The nanobody studied here covered a mixed surface on a bacterial target, the immunity MXAN-0049 protein domain-containing protein. A helix and neighboring strands near the end of the target chain offered a hydrophobic patch and exposed backbone groups, bordered by charged residues from the start of the chain.

The target sequence, possibly a single domain of the full protein, was: MKYFLIGTDEKNRNPYNINKNRALDIRKLTREGIDTLPRWNIISMDLPDEGFFPDLICSPCILMSRECIRAVTMYQPDIVYKGVKLWESDSGVNRTYFLAIIEELDCMSKETQRSAMGNRIIRLVLDEEKIGSNAVFRIKGCDKSCIVVRLDVVESLLRRGVQGITLEEVQLV

The starting nanobody was: DVQLQASGGGSVQAGGSLRLSCVASQNIGTFLVIGWYRQVPGSQRERVALIFSRSIQYAGSVEGRFTISRDNAKNSIYLQMNNLKPEDSAVYYCRAIGNWDYWGQGTQVTVSS

Predicted complex (target, then binder):
């Protein structure tokens, strides 16, 4: 089975300063804490002069377009999510996203290579047995949102024309 | 920075053929995903043909009529479109994905009955 790191394409001028009004408490973005959020949330953003709204935003929280969340939940149906309106006060522009809780999985292999100080991953290697049947997950022990998607999820995203993403194949043992 | 230049569009009668070309400014062998999308005004872009993970994938509506190919020596991606139908009329975009998500500027295909 093949798996891929998925990220936001930073070559695009993406929306930024997301949640600067602190309407969302990021510390409560867990499976347990998400039930404290309303069905729909209004969260601030700033817009650059040009660029497009990507289908995936990874910081400060995981925000997916409708097409992205639909594809992801088809293969990982236990993902919980809430509606989000990203709102830019000066222009009144808004965009619908879905805030997704992607759980961490303890699947890093001992073969993962780290920097001499141990603080940076040089080459990421996952243990396929520890992945099991999971299709969409984050990696426990990774400093960034290391979102992993299985091959069939990637195929669904590509079929739907999901854009503004990066893909990198992950090594397995 | 990678640039993708699409060409080969035009007007053709139904039943005709066109060959689209996309030239990359860098080695296309470094991309995980390469291929073609199309868009009709007012609609989202849809997958037409992709080379991904050593396999080729086609939209059901074009399978058997369209053929994607590549020439690594020329850094080029091609889409041979045979037996064209009016519903194939769209702007066709080439795409390459790896550490970045690159799109070409598009080439118009118009099929008249």
């Amino acid at each position: 089975m093949k798996y891929f790191l998925i990220g936001t394409d930073e070559k695009n001028r993406n929306p930024y300063n997301i949640n600067k009004n602190r309407a969302l408490d990021i510390r409560k973005l867990t499976r347990e804490g998400i039930d404290t959020l309303p069905r729909w949330n209004i969260i601030s953003m700033d817009l650059p002069d040009e660029g497009f709204f990507p289908d995936l935003i990874c910081s400060p929280c995981i925000l997916m377009s409708r097409e992205c969340i639909r594809a992801v939940t088809m293969y990982q149906p236990d993902i919980v999510y809430k509606g989000v309106k990203l709102w830019e006060s000066d222009s009144g522009v808004n965009r619908t996203y879905f805030l997704a809780i992607i759980e961490e999985l303890d699947c890093m292999s001992k073969e993962t290579q780290r920097s001499a100080m141990g603080n940076r991953i040089i080459r990421l290697v996952l243990d396929e047995e520890k992945i099991g049947s999971n299709a969409v997950f984050r990696i426990k022990g990774c400093d960034k949102s290391c979102i992993v998607v299985r091959l069939d999820v990637v195929e669904s995203l590509l079929r739907r024309g999901v854009q503004g993403i990066t893909l990198e194949e992950v090594q397995l043992v | 920075d990678v640039q993708l230049q699409a060409s080969g569009g035009g007007s053709v009668q139904a039943g005709g053929s066109l060959r689209l070309s996309c030239v990359a400014s860098q080695n296309i062998g470094t991309f995980l995903v390469i291929g073609w999308y199309r868009q009709v005004p007012g609609s989202q872009r849809e997958r037409v043909a992709l080379i991904f993970s050593r396999s080729i994938q086609y939209a059901g509506s074009v399978e058997g009529r369209f053929t994607i190919s590549r020439d690594n020596a020329k850094n080029s991606i091609y889409l041979q479109m045979n037996n064209l139908k009016p519903e194939d009329s769209a702007v066709y975009y080439c795409r390459a994905i790896g550490n970045w998500d690159y799109w070409g500027q598009g080439t118009q295909v118009t099929v008249s009955s």

Residues are numbered sequentially along each chain, not by an antibody convention. All structures and effects on binding described here were computed, and none was measured. Each variant was built on and compared with the template, meaning the best design up to that point.

## Variant 1: F52->Y

Binder F52, in CDR2, lay against the target's hydrophobic patch, touching F4, L151, V154, E155 and L158. The edit F52->Y was computed to be strongly unfavorable, and no reliable pose emerged. Tyrosine adds only a hydroxyl, but a closely fitted, largely nonpolar site may offer that group neither room nor a hydrogen-bond partner.

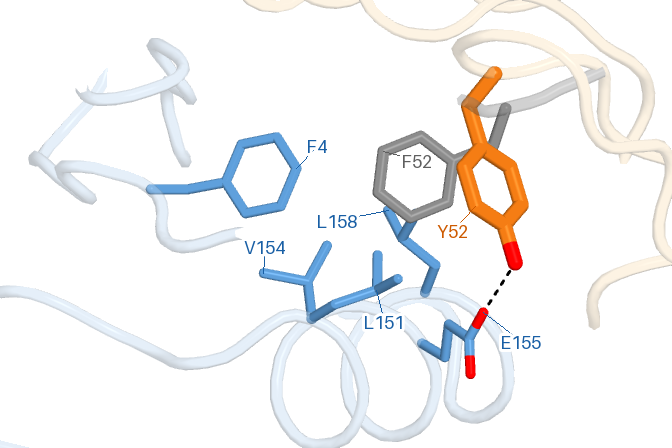
F52->Y is shown beside target F4, L151, V154, E155 and L158, with the old side chain in gray, the new one in orange and target residues in blue. Only one of the repeated predictions is pictured each time, with dashes for its possible hydrogen bonds; the discussion ignores those that don't recur across predictions.

## Variant 2: S53->Q

The next CDR2 residue, S53, formed a hydrogen bond with target K2. With S53->Q, the modelled interaction became much weaker, and the binder could not be placed with confidence. Glutamine can also form hydrogen bonds, but its longer reach may have put a polar amide in unsuitable surroundings.

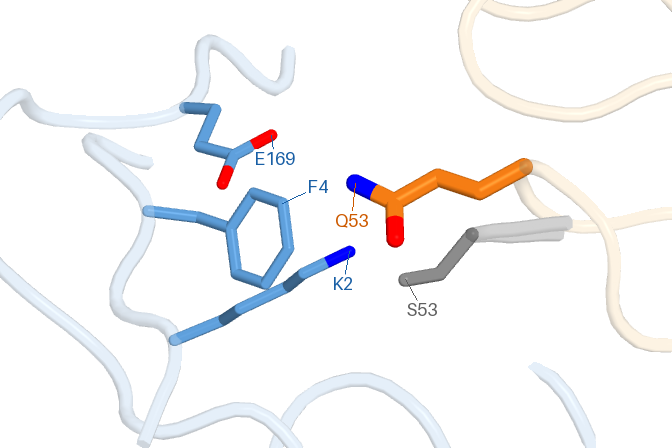
S53->Q, overlaid on the template's pose, is shown with target K2, F4 and E169.

## Variant 3: L32->R

In CDR1, L32 rested against target F4 and L167. L32->R proved highly unfavorable in the calculation and left the pose uncertain. A charged group is costly to bury between nonpolar side chains, which probably counted against arginine here.

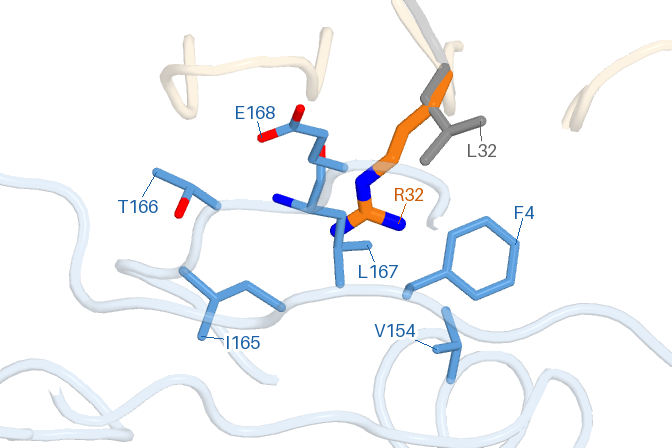
L32->R is superimposed on the template's pose, near target F4, V154 and I165 through E168.

## Variant 4: I97->L

The edit I97->L moved a side-chain branch at a CDR3 position that contacted target L167. The modelled interaction weakened sharply, with no dependable pose. The contacts did not explain so large an effect from so conservative an edit, and the starting sequence remained the template.

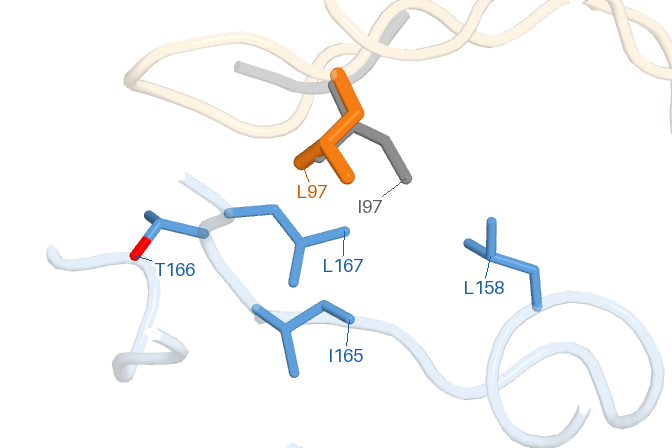
I97->L, placed in the template's pose, appears with target L158, I165, T166 and L167.

## Variant 5: N99->Q

CDR3 residue N99 only grazed target T166, and N99->Q lengthened it by one methylene group. This was computed to be very unfavorable, and the arrangement of the complex was unresolved. Little direct contact was at stake, so the cause was unclear.

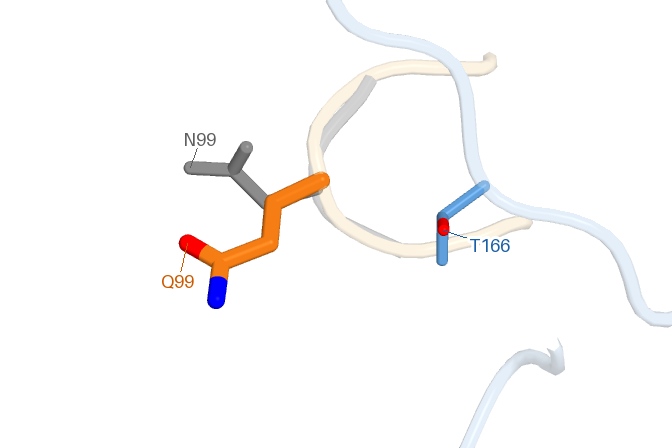
N99->Q is overlaid on the template's pose next to target T166.

## Variant 6: Y102->D

Y102, at the end of CDR3, leaned against target K11. Y102->D made the modelled interaction far weaker and yielded no trustworthy pose. Although aspartate could in principle pair with lysine, it lacks the broad ring that probably supported the lysine's long side chain.

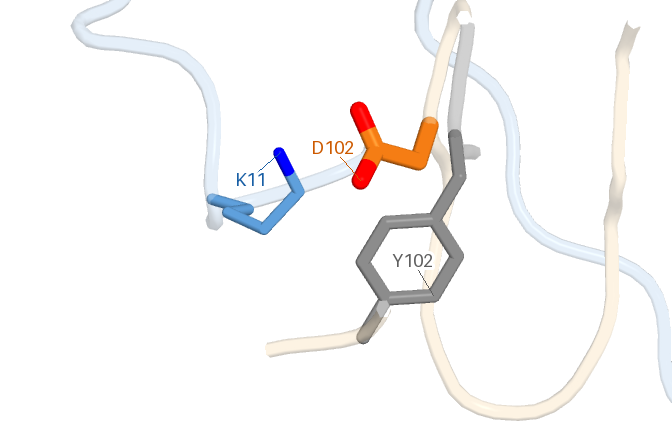
Y102->D is drawn in the template's pose with target K11.

## Variant 7: W100->G

The large CDR3 residue W100 contacted target E10 and K11, and W100->G removed its side chain entirely. The edit was computed to be favorable, and this variant became the template.

G100 only brushed target D9, I165 and T166, but neighboring binder D101 gained a contact with target G164. Removing the bulk, or adding glycine's backbone freedom, may have let the loop settle more comfortably against the target.

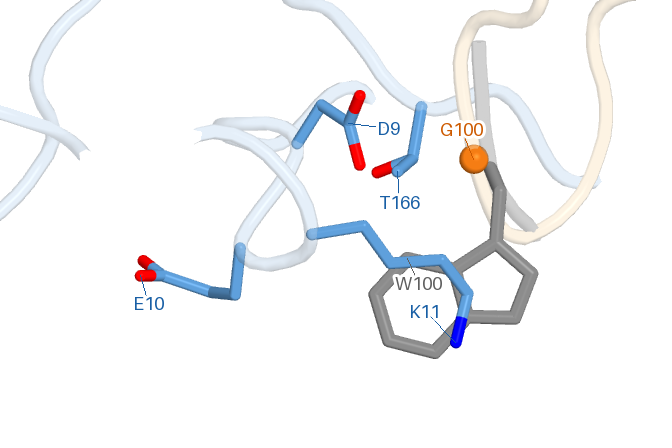
W100->G is shown with target D9, E10, K11 and T166.

## Variant 8: S53->L

In the new template, binder S53 hydrogen-bonded to target K2 through both its backbone and its side chain. With S53->L the modelled interaction grew stronger, and the edit was carried forward alongside G100.

L53 gave up those bonds and instead nestled against target K2 and F4. Leucine probably extended the hydrophobic contact around F4, which the polar glutamine tried earlier was less suited to do. Binder R54 also ceased to lie close to target K2, perhaps easing repulsion between their positive charges.

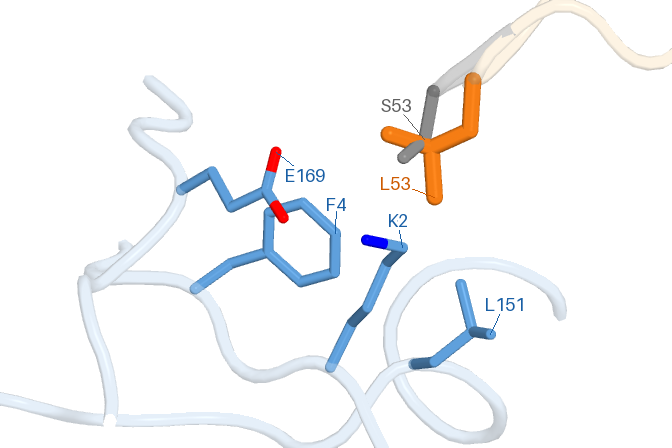
S53->L is shown among target K2, F4, L151 and E169.

## Variant 9: L53->F

L53->F put an aromatic ring in place of the leucine lying against target K2 and F4. The computed effect was strongly unfavorable, so leucine stayed.

The binder shifted, leaving F53 in only marginal contact with target L151. Binder L32 traded target L167 for K2 and E169, and binder Y37 lost its hydrogen bond to the backbone of target L158. A new backbone hydrogen bond from binder R45 to target Q163 and the separation of binder R47 from the like-charged target R159 did not compensate. The rigid ring was probably too bulky for this site.

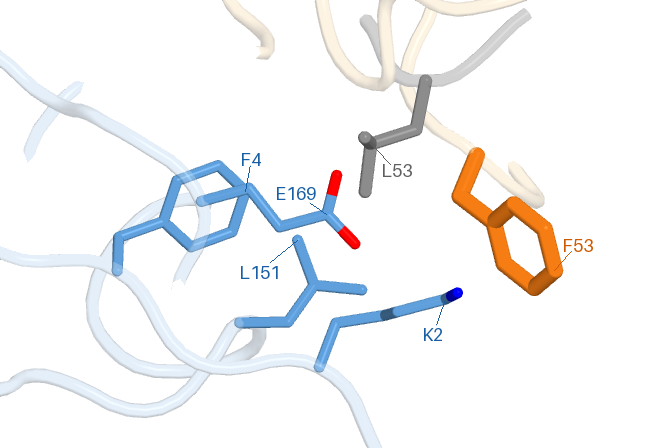
L53->F is shown with target K2, F4, L151 and E169.

## Variant 10: Y102->G

Binder Y102 still rested against target K11 when Y102->G stripped away its side chain. The modelled interaction became much weaker. The binder adopted a different pose, in which G102 made no persistent contact with the target. Together with the aspartate result, this suggested that the ring helped hold CDR3 in place.

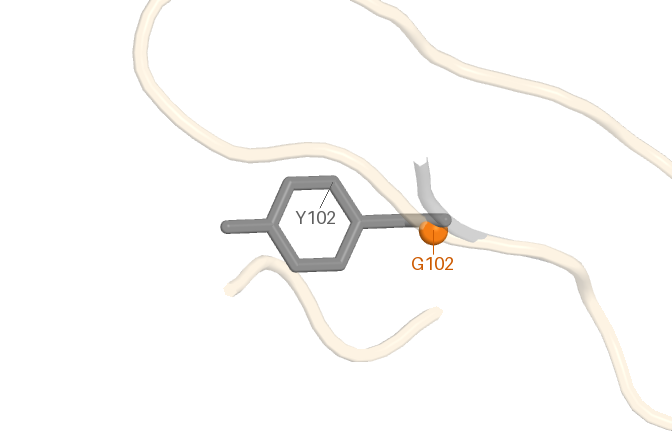
Y102->G is shown with the template binder overlaid on the variant's pose, with no target residue near enough to draw.

## Variant 11: N99->E

N99->E introduced a negative charge at a binder position that lightly touched target D9, K11 and T166. It was computed to be highly unfavorable.

The binder docked differently, with E99 against target W40 and its backbone hydrogen-bonded to target K85. Repulsion from target D9 might have contributed, but it could not explain the earlier result with neutral glutamine.

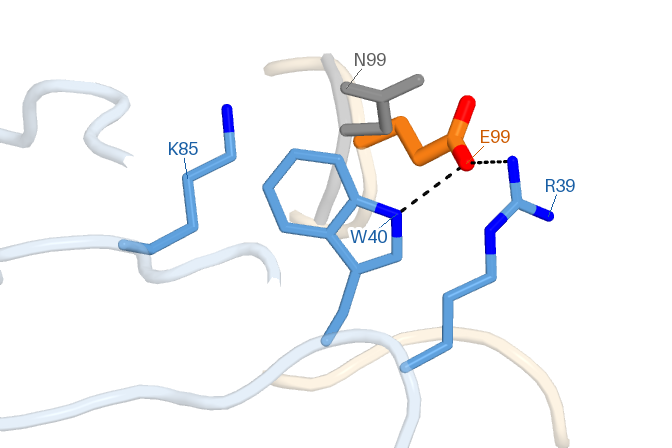
N99->E is shown near target R39, W40 and K85, with the template binder overlaid on the variant's pose.

## Variant 12: I97->L

Binder I97 still contacted target L167, and I97->L was now tested in a template containing L53 and G100. This time the modelled interaction became stronger, and the variant took over as template.

L97 reached target I165 as well as L167, although binder W103 lost a hydrogen bond to target Q163. The same edit had been strongly unfavorable in the starting design, so its value appeared to depend on context. Nearby G100 may have let the loop accommodate leucine, but no variant separated its influence from that of L53.

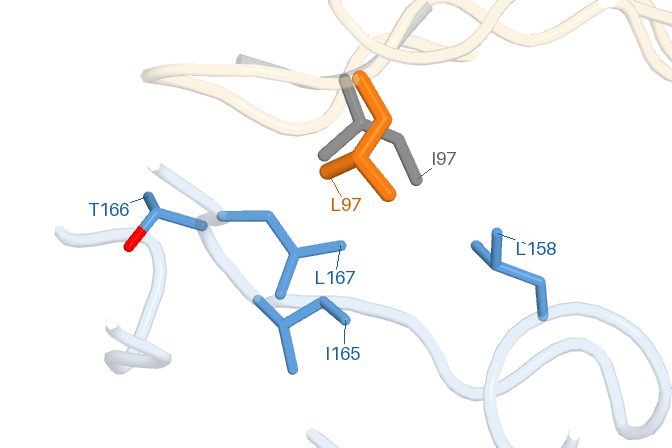
I97->L is shown with target L158, I165, T166 and L167.

## Variant 13: F52->N

F52->N placed a small polar residue where the binder's ring met target F4, L151, V154, E155 and L158. A large weakening of the modelled interaction followed. N52 kept only a glancing contact with L158. Since tyrosine had also fared badly, the site seemed to call for a side chain both large and wholly nonpolar.

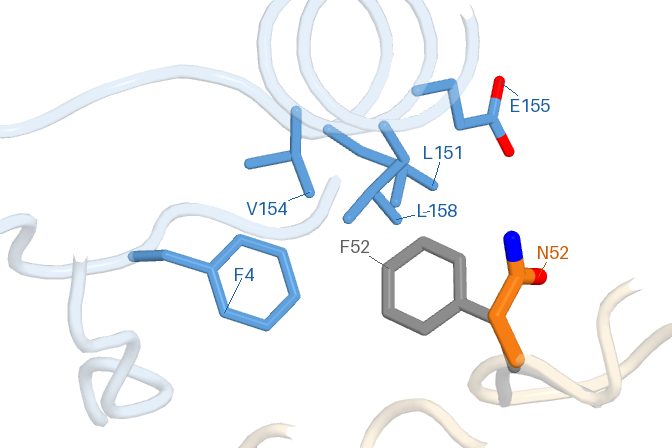
F52->N is shown beside target F4, L151, V154, E155 and L158.

## Variant 14: N99->K

By this stage, the backbone of binder N99 formed a hydrogen bond with target K11. N99->K left the modelled interaction essentially unchanged, and the template kept asparagine.

K99 contacted target E168 in place of that bond, possibly an even exchange. Lysine's tolerance showed that length alone could not account for the glutamine and glutamate results, though each of these edits was made in a different template.

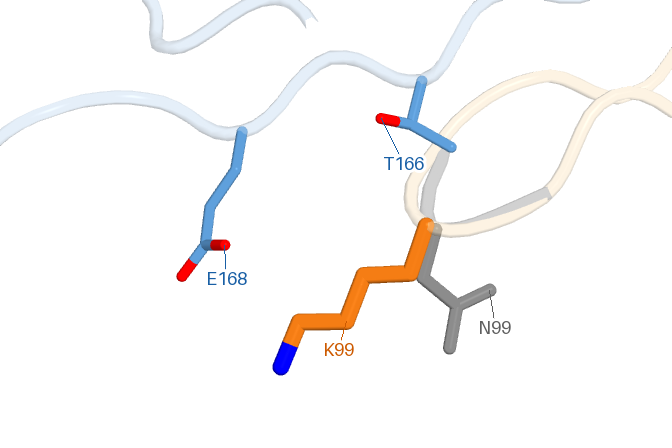
N99->K is shown with target T166 and E168.

## Variant 15: D101->R

In CDR3, D101 touched target D9 and G164, bonded to D9 through its own backbone, and accepted hydrogen bonds from the backbone of target G164 and I165. D101->R was computed to be severely unfavorable, and no credible pose was found. A short carboxylate suits exposed backbone NH groups, whereas arginine is long and donates hydrogen bonds, so the edit probably removed an anchor.

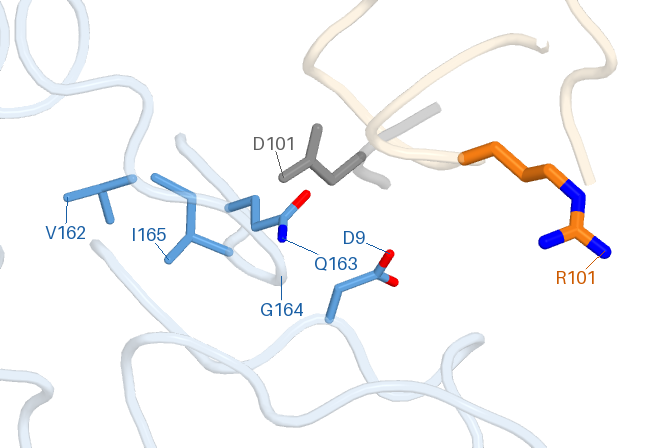
D101->R, superimposed on the template's pose, is shown with target D9, V162, Q163, G164 and I165.

## Variant 16: G100->Y

G100->Y returned an aromatic ring to a binder position that only skimmed target D9, I165 and T166. The modelled interaction became weaker, and glycine was retained.

Y100 contacted target K11, binder D101 gained a backbone hydrogen bond to K11, and binder Q57 gained a hydrogen bond to target E155. These gains did not explain the outcome. As with tryptophan, the ring may have cost more in loop fit than its contacts repaid.

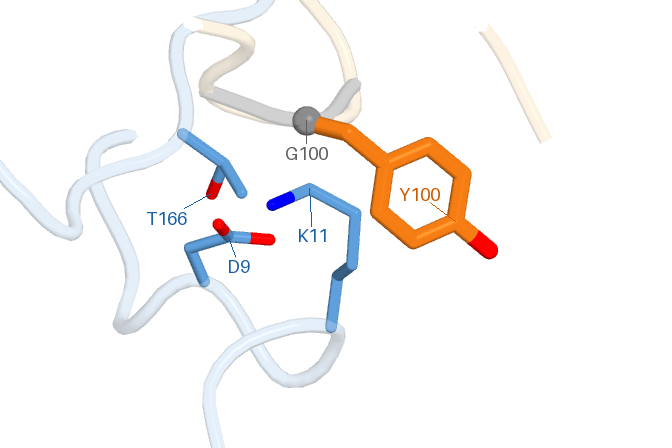
G100->Y is shown with target D9, K11 and T166.

## Variant 17: I28->L

I28, in CDR1, had no lasting contact with the target. I28->L was computed to be about neutral and was not carried forward. L28 likewise stayed clear of the target, which probably explained the lack of effect.

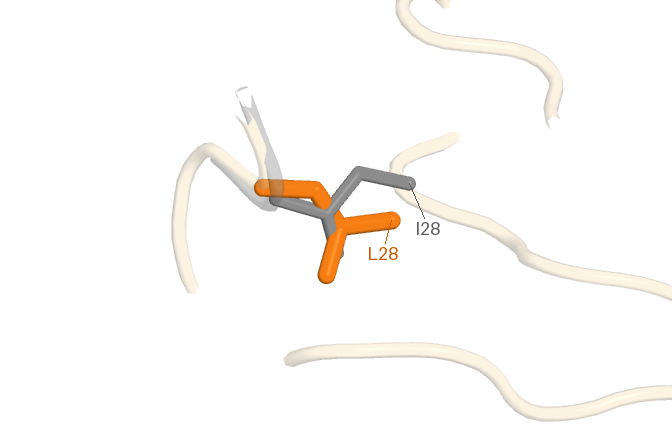
I28->L is shown alone, as no target residue lies near enough to draw.

## What the predictions favor

The best design was variant 12, carrying S53->L/I97->L/W100->G. Its interface was predicted with confidence, and its modelled interaction was far stronger than that of the starting nanobody.

Its sequence was: DVQLQASGGGSVQAGGSLRLSCVASQNIGTFLVIGWYRQVPGSQRERVALIFLRSIQYAGSVEGRFTISRDNAKNSIYLQMNNLKPEDSAVYYCRALGNGDYWGQGTQVTVSS

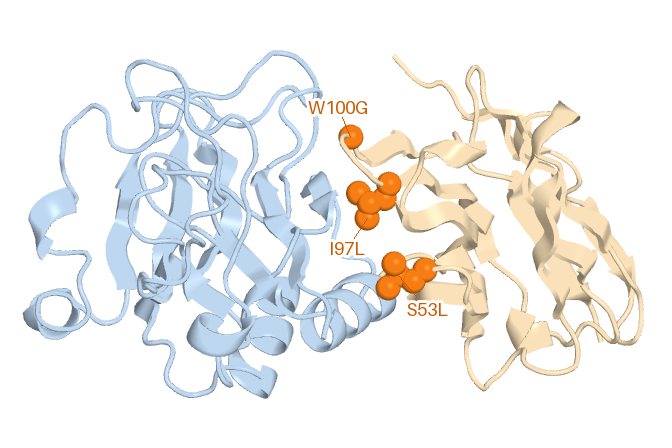
The final complex is shown with the target in pale blue, the binder in pale orange and the side chains that differ from the start as orange spheres.

The predictions favored well-fitted nonpolar side chains over the target patch formed by F4, L151, V154, L158, I165 and L167. Binder F52 covered much of it, with L32 and L53 meeting target F4 and L97 meeting target I165 and L167. Leucine at 97 was favorable only with L53 and G100 already present. Binder V33 and L50 also touched the patch but were not varied.

Target backbone groups supplied the polar anchors. The predictions favored keeping the short, acidic binder D101 against target G164 and I165, while binder Y37, R95 and G98, all untested, bonded to the backbone of target L158, V162 and L167, respectively. Near target K11, the preferred combination was an aromatic ring at binder position 102, glycine at 100, and asparagine or lysine at 99.

The binder edits to avoid, by these calculations, were added polarity at 52, positive charge at 32 or 101, glutamine or phenylalanine at 53, glutamine or glutamate at 99, a large ring at 100, and loss of the ring at 102.